The target was Type-4 uracil-DNA glycosylase.

Target sequence: MEENKKNKLNKLSKAIEACTNCSLCQNKIKSVVSRGSINAKIMLIGEAPGELENQVGQPFVGKSGQQLNKLLSKAGFNPEQDIYFCNVIKCRPVKNNKDRKPYKQEIEACIKFLNAQIEIIAPKIIILCGNTAKNIFRINKPMKTVHGTCINNGNIRLFPVYHPRASITDEVKLNDFKKIKNSEVNDEKATI

Starting minibinder sequence: QVFIEADWFKISKTRAIVLFFVKDKNGKLLRYLDFIIPAEDVSQEGEDLVLTQSLIDWIKRQLQ

Folding the sequences together gives this model.
Amino acid sequence: MEENKKNKLNKLSKAIEACTNCSLCQNKIKSVVSRGSINAKIMLIGEAPGELENQVGQPFVGKSGQQLNKLLSKAGFNPEQDIYFCNVIKCRPVKNNKDRKPYKQEIEACIKFLNAQIEIIAPKIIILCGNTAKNIFRINKPMKTVHGTCINNGNIRLFPVYHPRASITDEVKLNDFKKIKNSEVNDEKATI
Amino acid sequence: QVFIEADWFKISKTRAIVLFFVKDKNGKLLRYLDFIIPAEDVSQEGEDLVLTQSLIDWIKRQLQ
Repeated sequence: MEENKKNKLNKLSKAIEACTNCSLCQNKIKSVVSRGSINAKIMLIGEAPGELENQVGQPFVGKSGQQLNKLLSKAGFNPEQDIYFCNVIKCRPVKNNKDRKPYKQEIEACIKFLNAQIEIIAPKIIILCGNTAKNIFRINKPMKTVHGTCINNGNIRLFPVYHPRASITDEVKLNDFKKIKNSEVNDEKATI
Repeated sequence: QVFIEADWFKISKTRAIVLFFVKDKNGKLLRYLDFIIPAEDVSQEGEDLVLTQSLIDWIKRQLQ
């Protein structure tokens, strides 16, 4: 059970490391697969590795990731125990030595790995961090109208949130994470 | 002279990904291939991967 899940995730990591399905594999320094707990009921999906993530081999370790961890902690999460972190794509998209948004073709070539992660982790809640993650789930409304709301997708609850570096106040971002935390608590109480 | 390691995962109830790692005798990765196939074309007996013959034949052509 847990051993089978860990074994599958190890095999998936080897596939991501070996992958050459798009040209971004040429940027790979270390494989950027996931961070946090494989037993988490909450998955958080970001866009792509940045420069520091690519060097370290873990998602969300750069400035954006540090801000995200602070917001999650302030909202009452223990990020390393409560959340499985990953990205839509696994290699760093670069133009002129700077981070860029991934192209549609890059997402299409890589999305199978995210789908496998969702299948293996089987989360109850997915936090969609930023527009790239939101759009993968075909949530067409603008982020300003859907951030912090619960959208059901079968047995999984989706919560779009602003990217940590978005030009939105930290109070708005924090309140969204508090709503997600409260939805977890209220589900337990609401069963009455 | 080459060694083939294969693995697979379900992506959904209807689709699976099959992975192939082609390695030399020292374990150096020579080639990587993956395929998205219908889950019905892949079965598992314990940990063993079972593929249809038509899929096996197609894969062999890709490795040449």

All the structures here were computer models, and the binding outcomes were predicted from them rather than measured.

The first mutant changed F to Q at position 9, on the binder's first strand, where the phenylalanine rested against the target's helical residues K8, K11 and L12. This made for a far worse predicted binder than the starting design, which remained the baseline. The mutant could not be placed on the target with confidence. A polar amide was probably a poor substitute for a ring that covered a leucine and the hydrocarbon stems of two lysines.

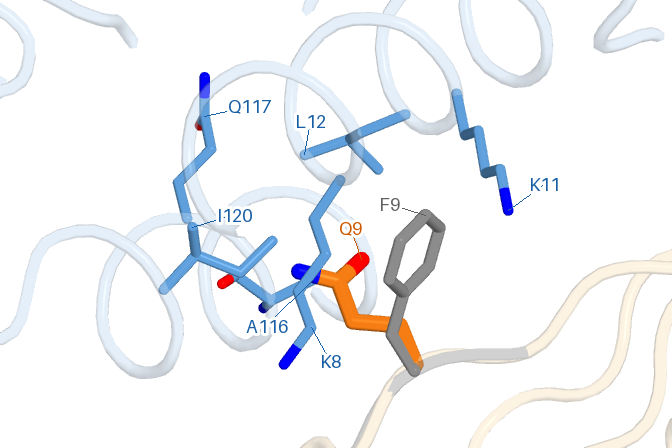
F to Q at binder position 9, overlaid on the baseline pose, with the old side chain in gray, the new one in orange and target K8, K11, L12, A116, Q117 and I120 in blue. In every panel, a dashed line is a polar contact in that particular model; only those that persist from model to model count as bonds in the text.

Next came D to A at position 34, on the binder's third strand. The aspartate had made a hydrogen bond to target N21 and lain against target K112, forming a salt bridge with it. The mutation left the predicted hold far looser than the baseline's, and no reliable pose emerged. Alanine's methyl group could supply neither polar interaction, which may explain the loss.

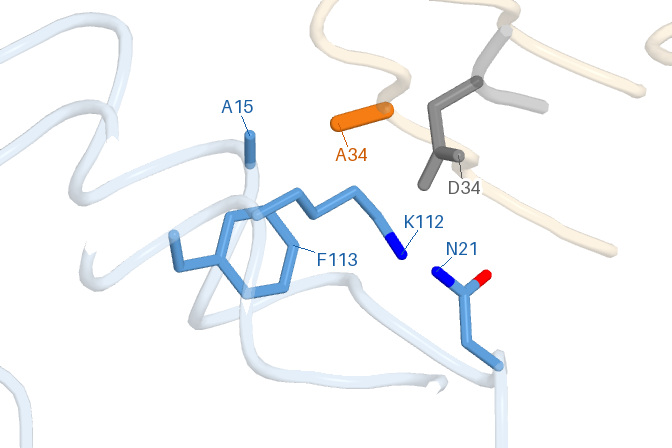
D to A at binder position 34, with target A15, N21, K112 and F113.

On the second strand, binder I17 touched target K112. With I to W at position 17, the baseline was roughly matched in predicted binding, and isoleucine stayed. The tryptophan reached target L12, F113 and A116 as well as K112, while binder I11 picked up target E119 and binder L19 picked up target K11. However, binder D34 lost its hydrogen bond to target N21 and its packing against K112, so the gains and losses may have cancelled.

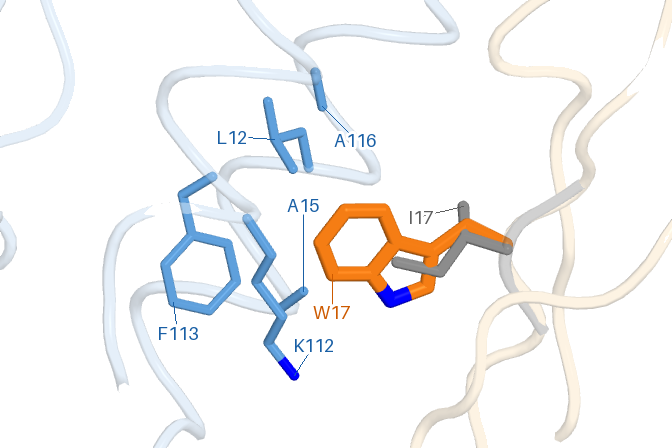
I to W at binder position 17, with the old binder overlaid on the new pose beside target L12, A15, K112, F113 and A116.

Binder I36, on the third strand, also leaned on target K112. Changing I to W at position 36 made for a worse binder in the prediction, and it was set aside. The model gave no dependable arrangement to inspect, but the bulky indole may have been hard to fit beside a lysine already in contact with binder I17 and D34.

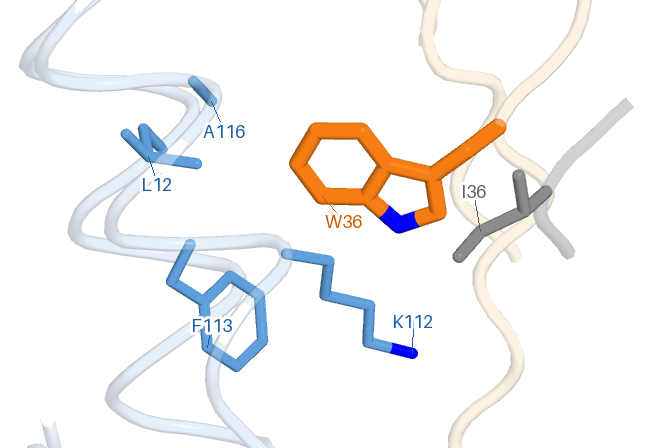
I to W at binder position 36, with target L12, K112, F113 and A116.

The next mutant changed I to L at position 17, revisiting the second-strand residue that lay against target K112. This left the modelled hold tighter, and the mutant became the baseline. Leucine kept K112 and added target F113. Elsewhere, binder E5 gained a salt bridge to target K11, and binder F21 lost contact with target A18. Tryptophan had also reached F113, so leucine's advantage may have been getting there without disturbing binder D34.

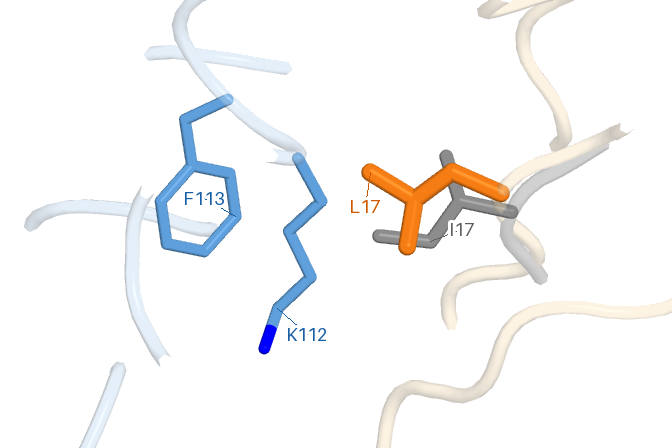
I to L at binder position 17, with target K112 and F113.

Binder W8, on the first strand, only grazed target K8. After a change of W to E at position 8, the mutant was predicted to bind about as well as the baseline, and it was not kept. The glutamate made no lasting contact with the target. A salt bridge appeared between binder D48 and target K8, while the one between binder E5 and target K11 disappeared. The tryptophan side chain apparently contributed little.

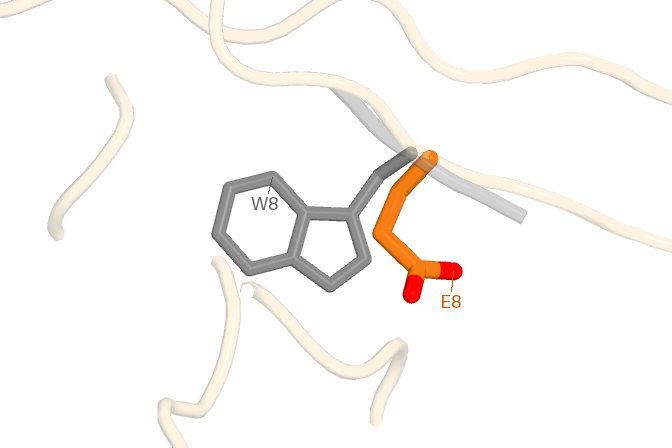
W to E at binder position 8, with no target residue near enough to show.

Then came L to R at position 19, where the binder's second strand met A15 on a target helix. The mutation made for a far worse predicted binder, with no trustworthy pose. An alanine offers a small nonpolar surface and nothing to balance a charge, so a long, positive arginine was probably a poor partner, especially with target K11 and K14 nearby.

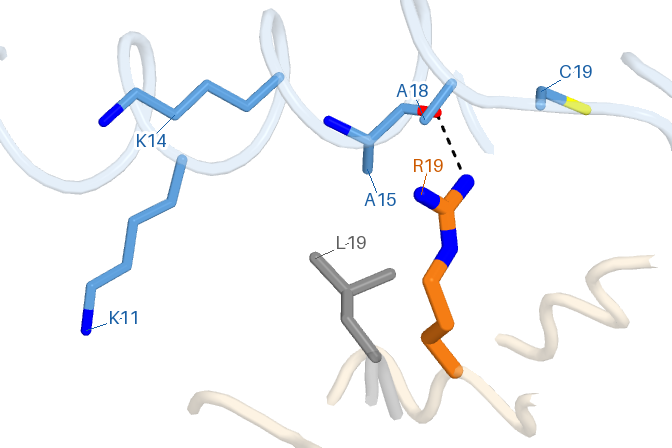
L to R at binder position 19, with target K11, K14, A15, A18 and C19.

Changing D to E at position 34 lengthened the binder's acidic link to target N21 and K112 by one carbon. It left the computed hold far looser than the baseline's. Yet the glutamate kept the hydrogen bond, the packing and the salt bridge, so the contacts did not explain the drop. One possibility was that the longer chain paid for the same interactions with strain or lost flexibility.

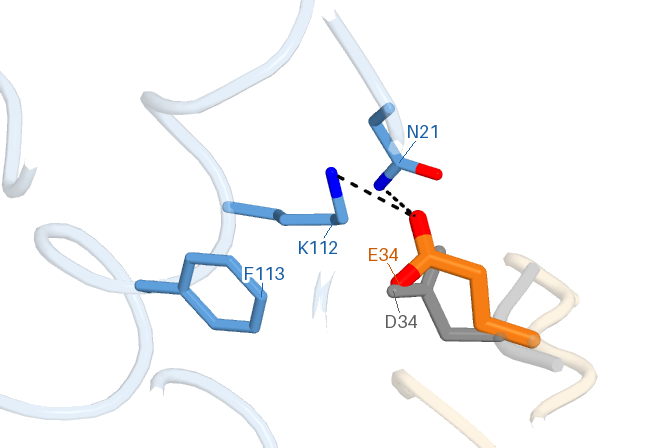
D to E at binder position 34, with target N21, K112 and F113.

One mutant combined K to R at position 10 with L to V at position 19. Binder K10, on the first strand, had just brushed target N115, A116 and E119, while L19 sat against target A15. With both in place, the baseline was outperformed in the prediction, and the pair was carried forward.

Binder R10 now rested on target E119, and V19 kept the A15 contact. Binder F21 regained target A18, though binder E5 lost its salt bridge to target K11 and binder F9 lost a contact with target I120. Arginine may have suited the acidic E119, and a compact valine may have let the helix settle closer, but neither mutation was tested alone, so neither could take the credit.

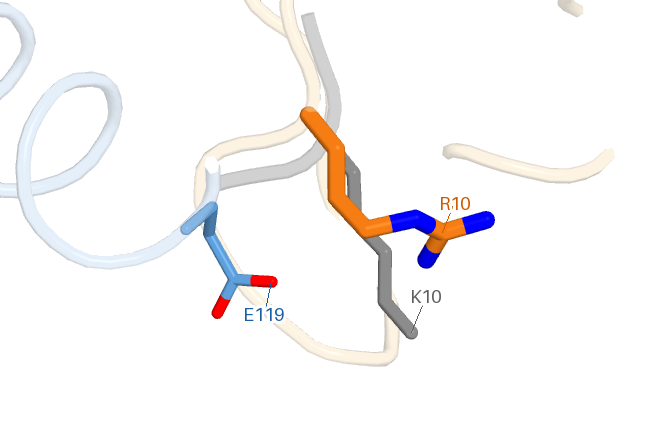
K to R at binder position 10, with target E119.

In the binder's helix, L55 had no consistent contact with the target. Changing L to A at position 55 made for a better predicted binder, which became the baseline. The alanine made no steady contact either, so the interface offered no explanation. An indirect effect on how the helix supported the strands was possible.

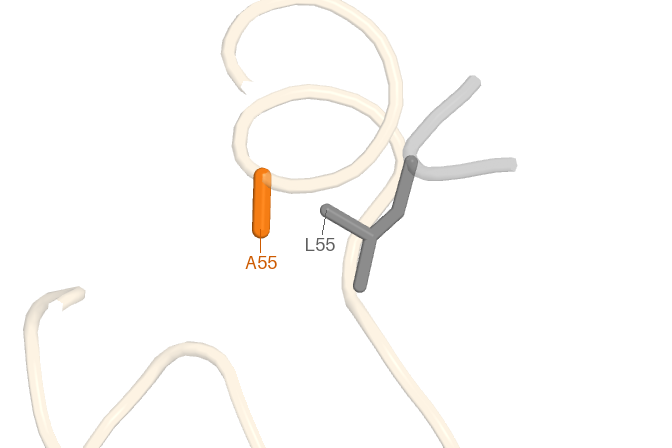
L to A at binder position 55, with the old binder overlaid on the new pose and no target residue near enough to show.

The following mutant changed L to F at position 29, a binder loop residue that touched target A18. It left the expected hold about as it was, and leucine stayed. Phenylalanine met the same alanine and nothing more, suggesting that leucine already covered what this small patch had to offer.

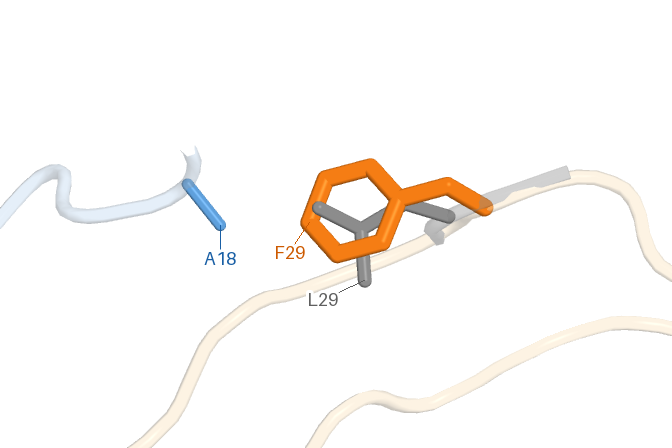
L to F at binder position 29, with target A18.

Another mutant changed D to G at position 34, the binder's third-strand partner for target N21 and K112. Here the baseline was predicted to remain the better binder by far, and the mutant's placement was uncertain. Glycine removed the side chain and may also have loosened the strand. Taken with alanine and glutamate, it suggested that this site needed both an acidic group and aspartate's short reach.

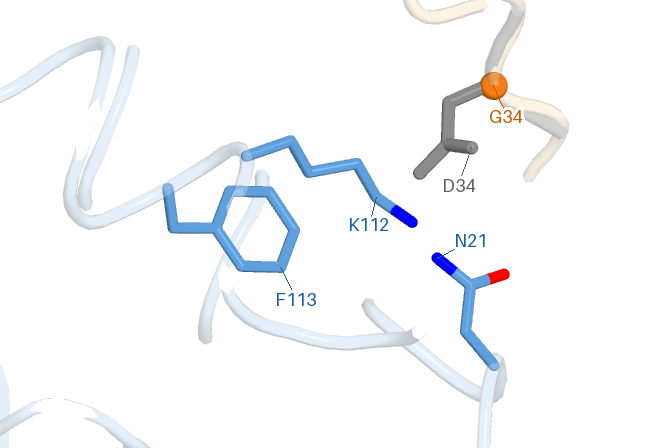
D to G at binder position 34, overlaid on the baseline pose, with target N21, K112 and F113.

Binder I11 sat in a loop against the target's helical N115 and A116. Changing I to R at position 11 made for a far worse binder in the model, which found no convincing pose. Although the acidic target E119 lay nearby, the spot itself probably called for compact nonpolar packing that arginine could not provide.

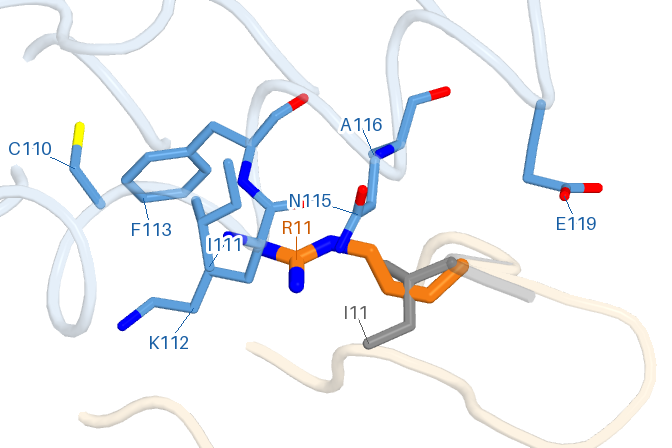
I to R at binder position 11, overlaid on the baseline pose, with target residues including K112, N115, A116 and E119.

Back on the first strand, F to W at position 9 replaced the binder ring that lay across target K8, K11 and L12. The predicted hold was left essentially unchanged, and phenylalanine was retained. Tryptophan made a hydrogen bond to the backbone of target K8 and packed against K11, L12, A15 and A116. Given the glutamine result, a broad aromatic face seemed to matter more than which ring supplied it.

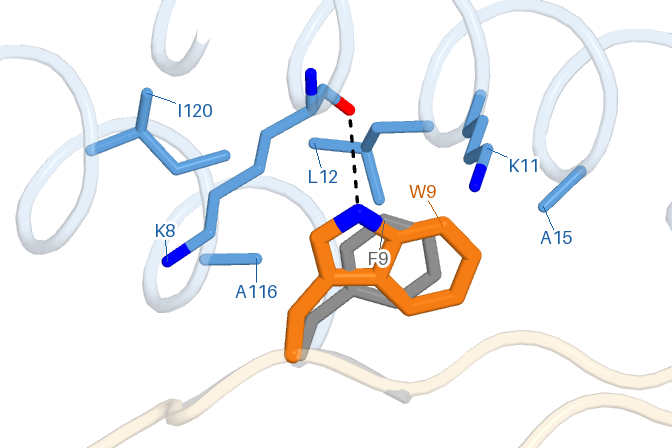
F to W at binder position 9, with target K8, K11, L12, A15, A116 and I120.

On the same strand, binder D7 lay against target K11 and formed a salt bridge with it. With D to L at position 7, the baseline was about equalled in predicted binding and stayed in place. Leucine kept the packing but gave up the charge pair. Either that salt bridge was worth little, or nonpolar contact with the lysine's stem made up for it.

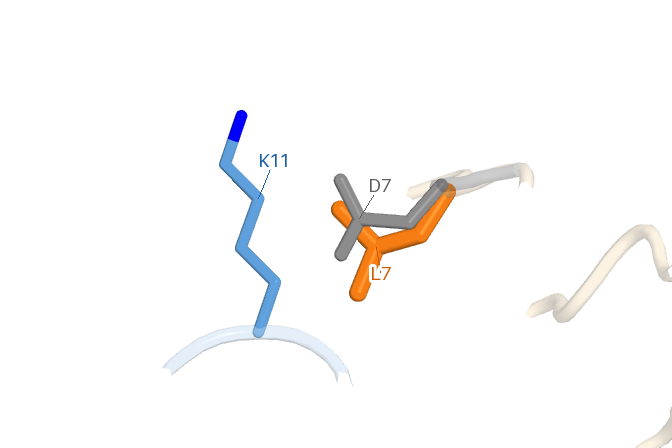
D to L at binder position 7, with target K11.

Changing D to E at position 7 put a longer acid in place of that same partner of target K11. This made for a more or less unchanged predicted binder, so aspartate stayed. Glutamate preserved both the packing and the salt bridge, perhaps because the flexible lysine could adjust to either length.

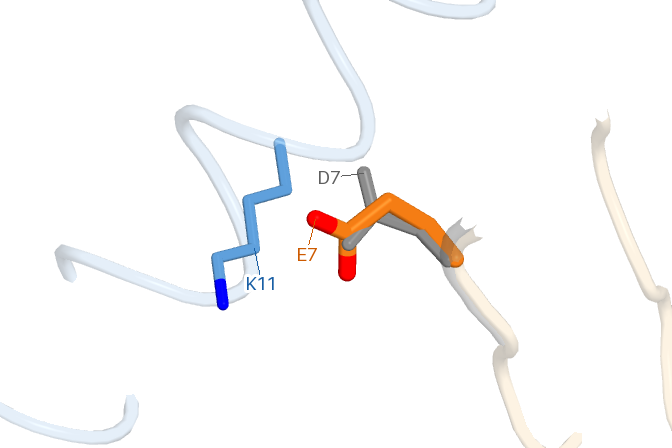
D to E at binder position 7, with target K11.

The best design overall carried I to L at position 17, K to R at position 10, L to V at position 19 and L to A at position 55. It was predicted to bind far better than the starting design, and its interface was modelled with confidence.

Final sequence: QVFIEADWFRISKTRALVVFFVKDKNGKLLRYLDFIIPAEDVSQEGEDLVLTQSAIDWIKRQLQ

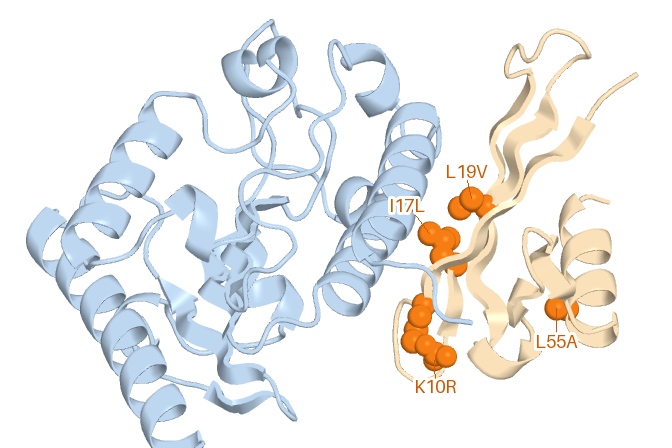
The whole final complex, with the target in pale blue, the binder in pale orange and the side chains that differ from the start as orange spheres.

For this target, the predictions favored a largely nonpolar face of strands laid against its helices, with one exacting polar anchor. That anchor was binder D34, paired with target N21 and K112. The nonpolar face did best with an aromatic ring at binder position 9 against target K11 and L12, leucine at 17 against target K112 and F113, and modest aliphatic side chains at 11, 19 and 36. Binder F21, L29 and Y32 covered the area around target A18, though F21 and Y32 were never varied.

The predictions also favored binder R10, beside target E119, in combination with V19, and alanine at position 55, away from the interface. Binder positions 7, 8 and 29 tolerated the substitutions tried. The changes to avoid were arginine at 11 or 19, glutamine in place of the ring at 9, tryptophan's bulk at 36, and replacing the aspartate at 34, even with glutamate.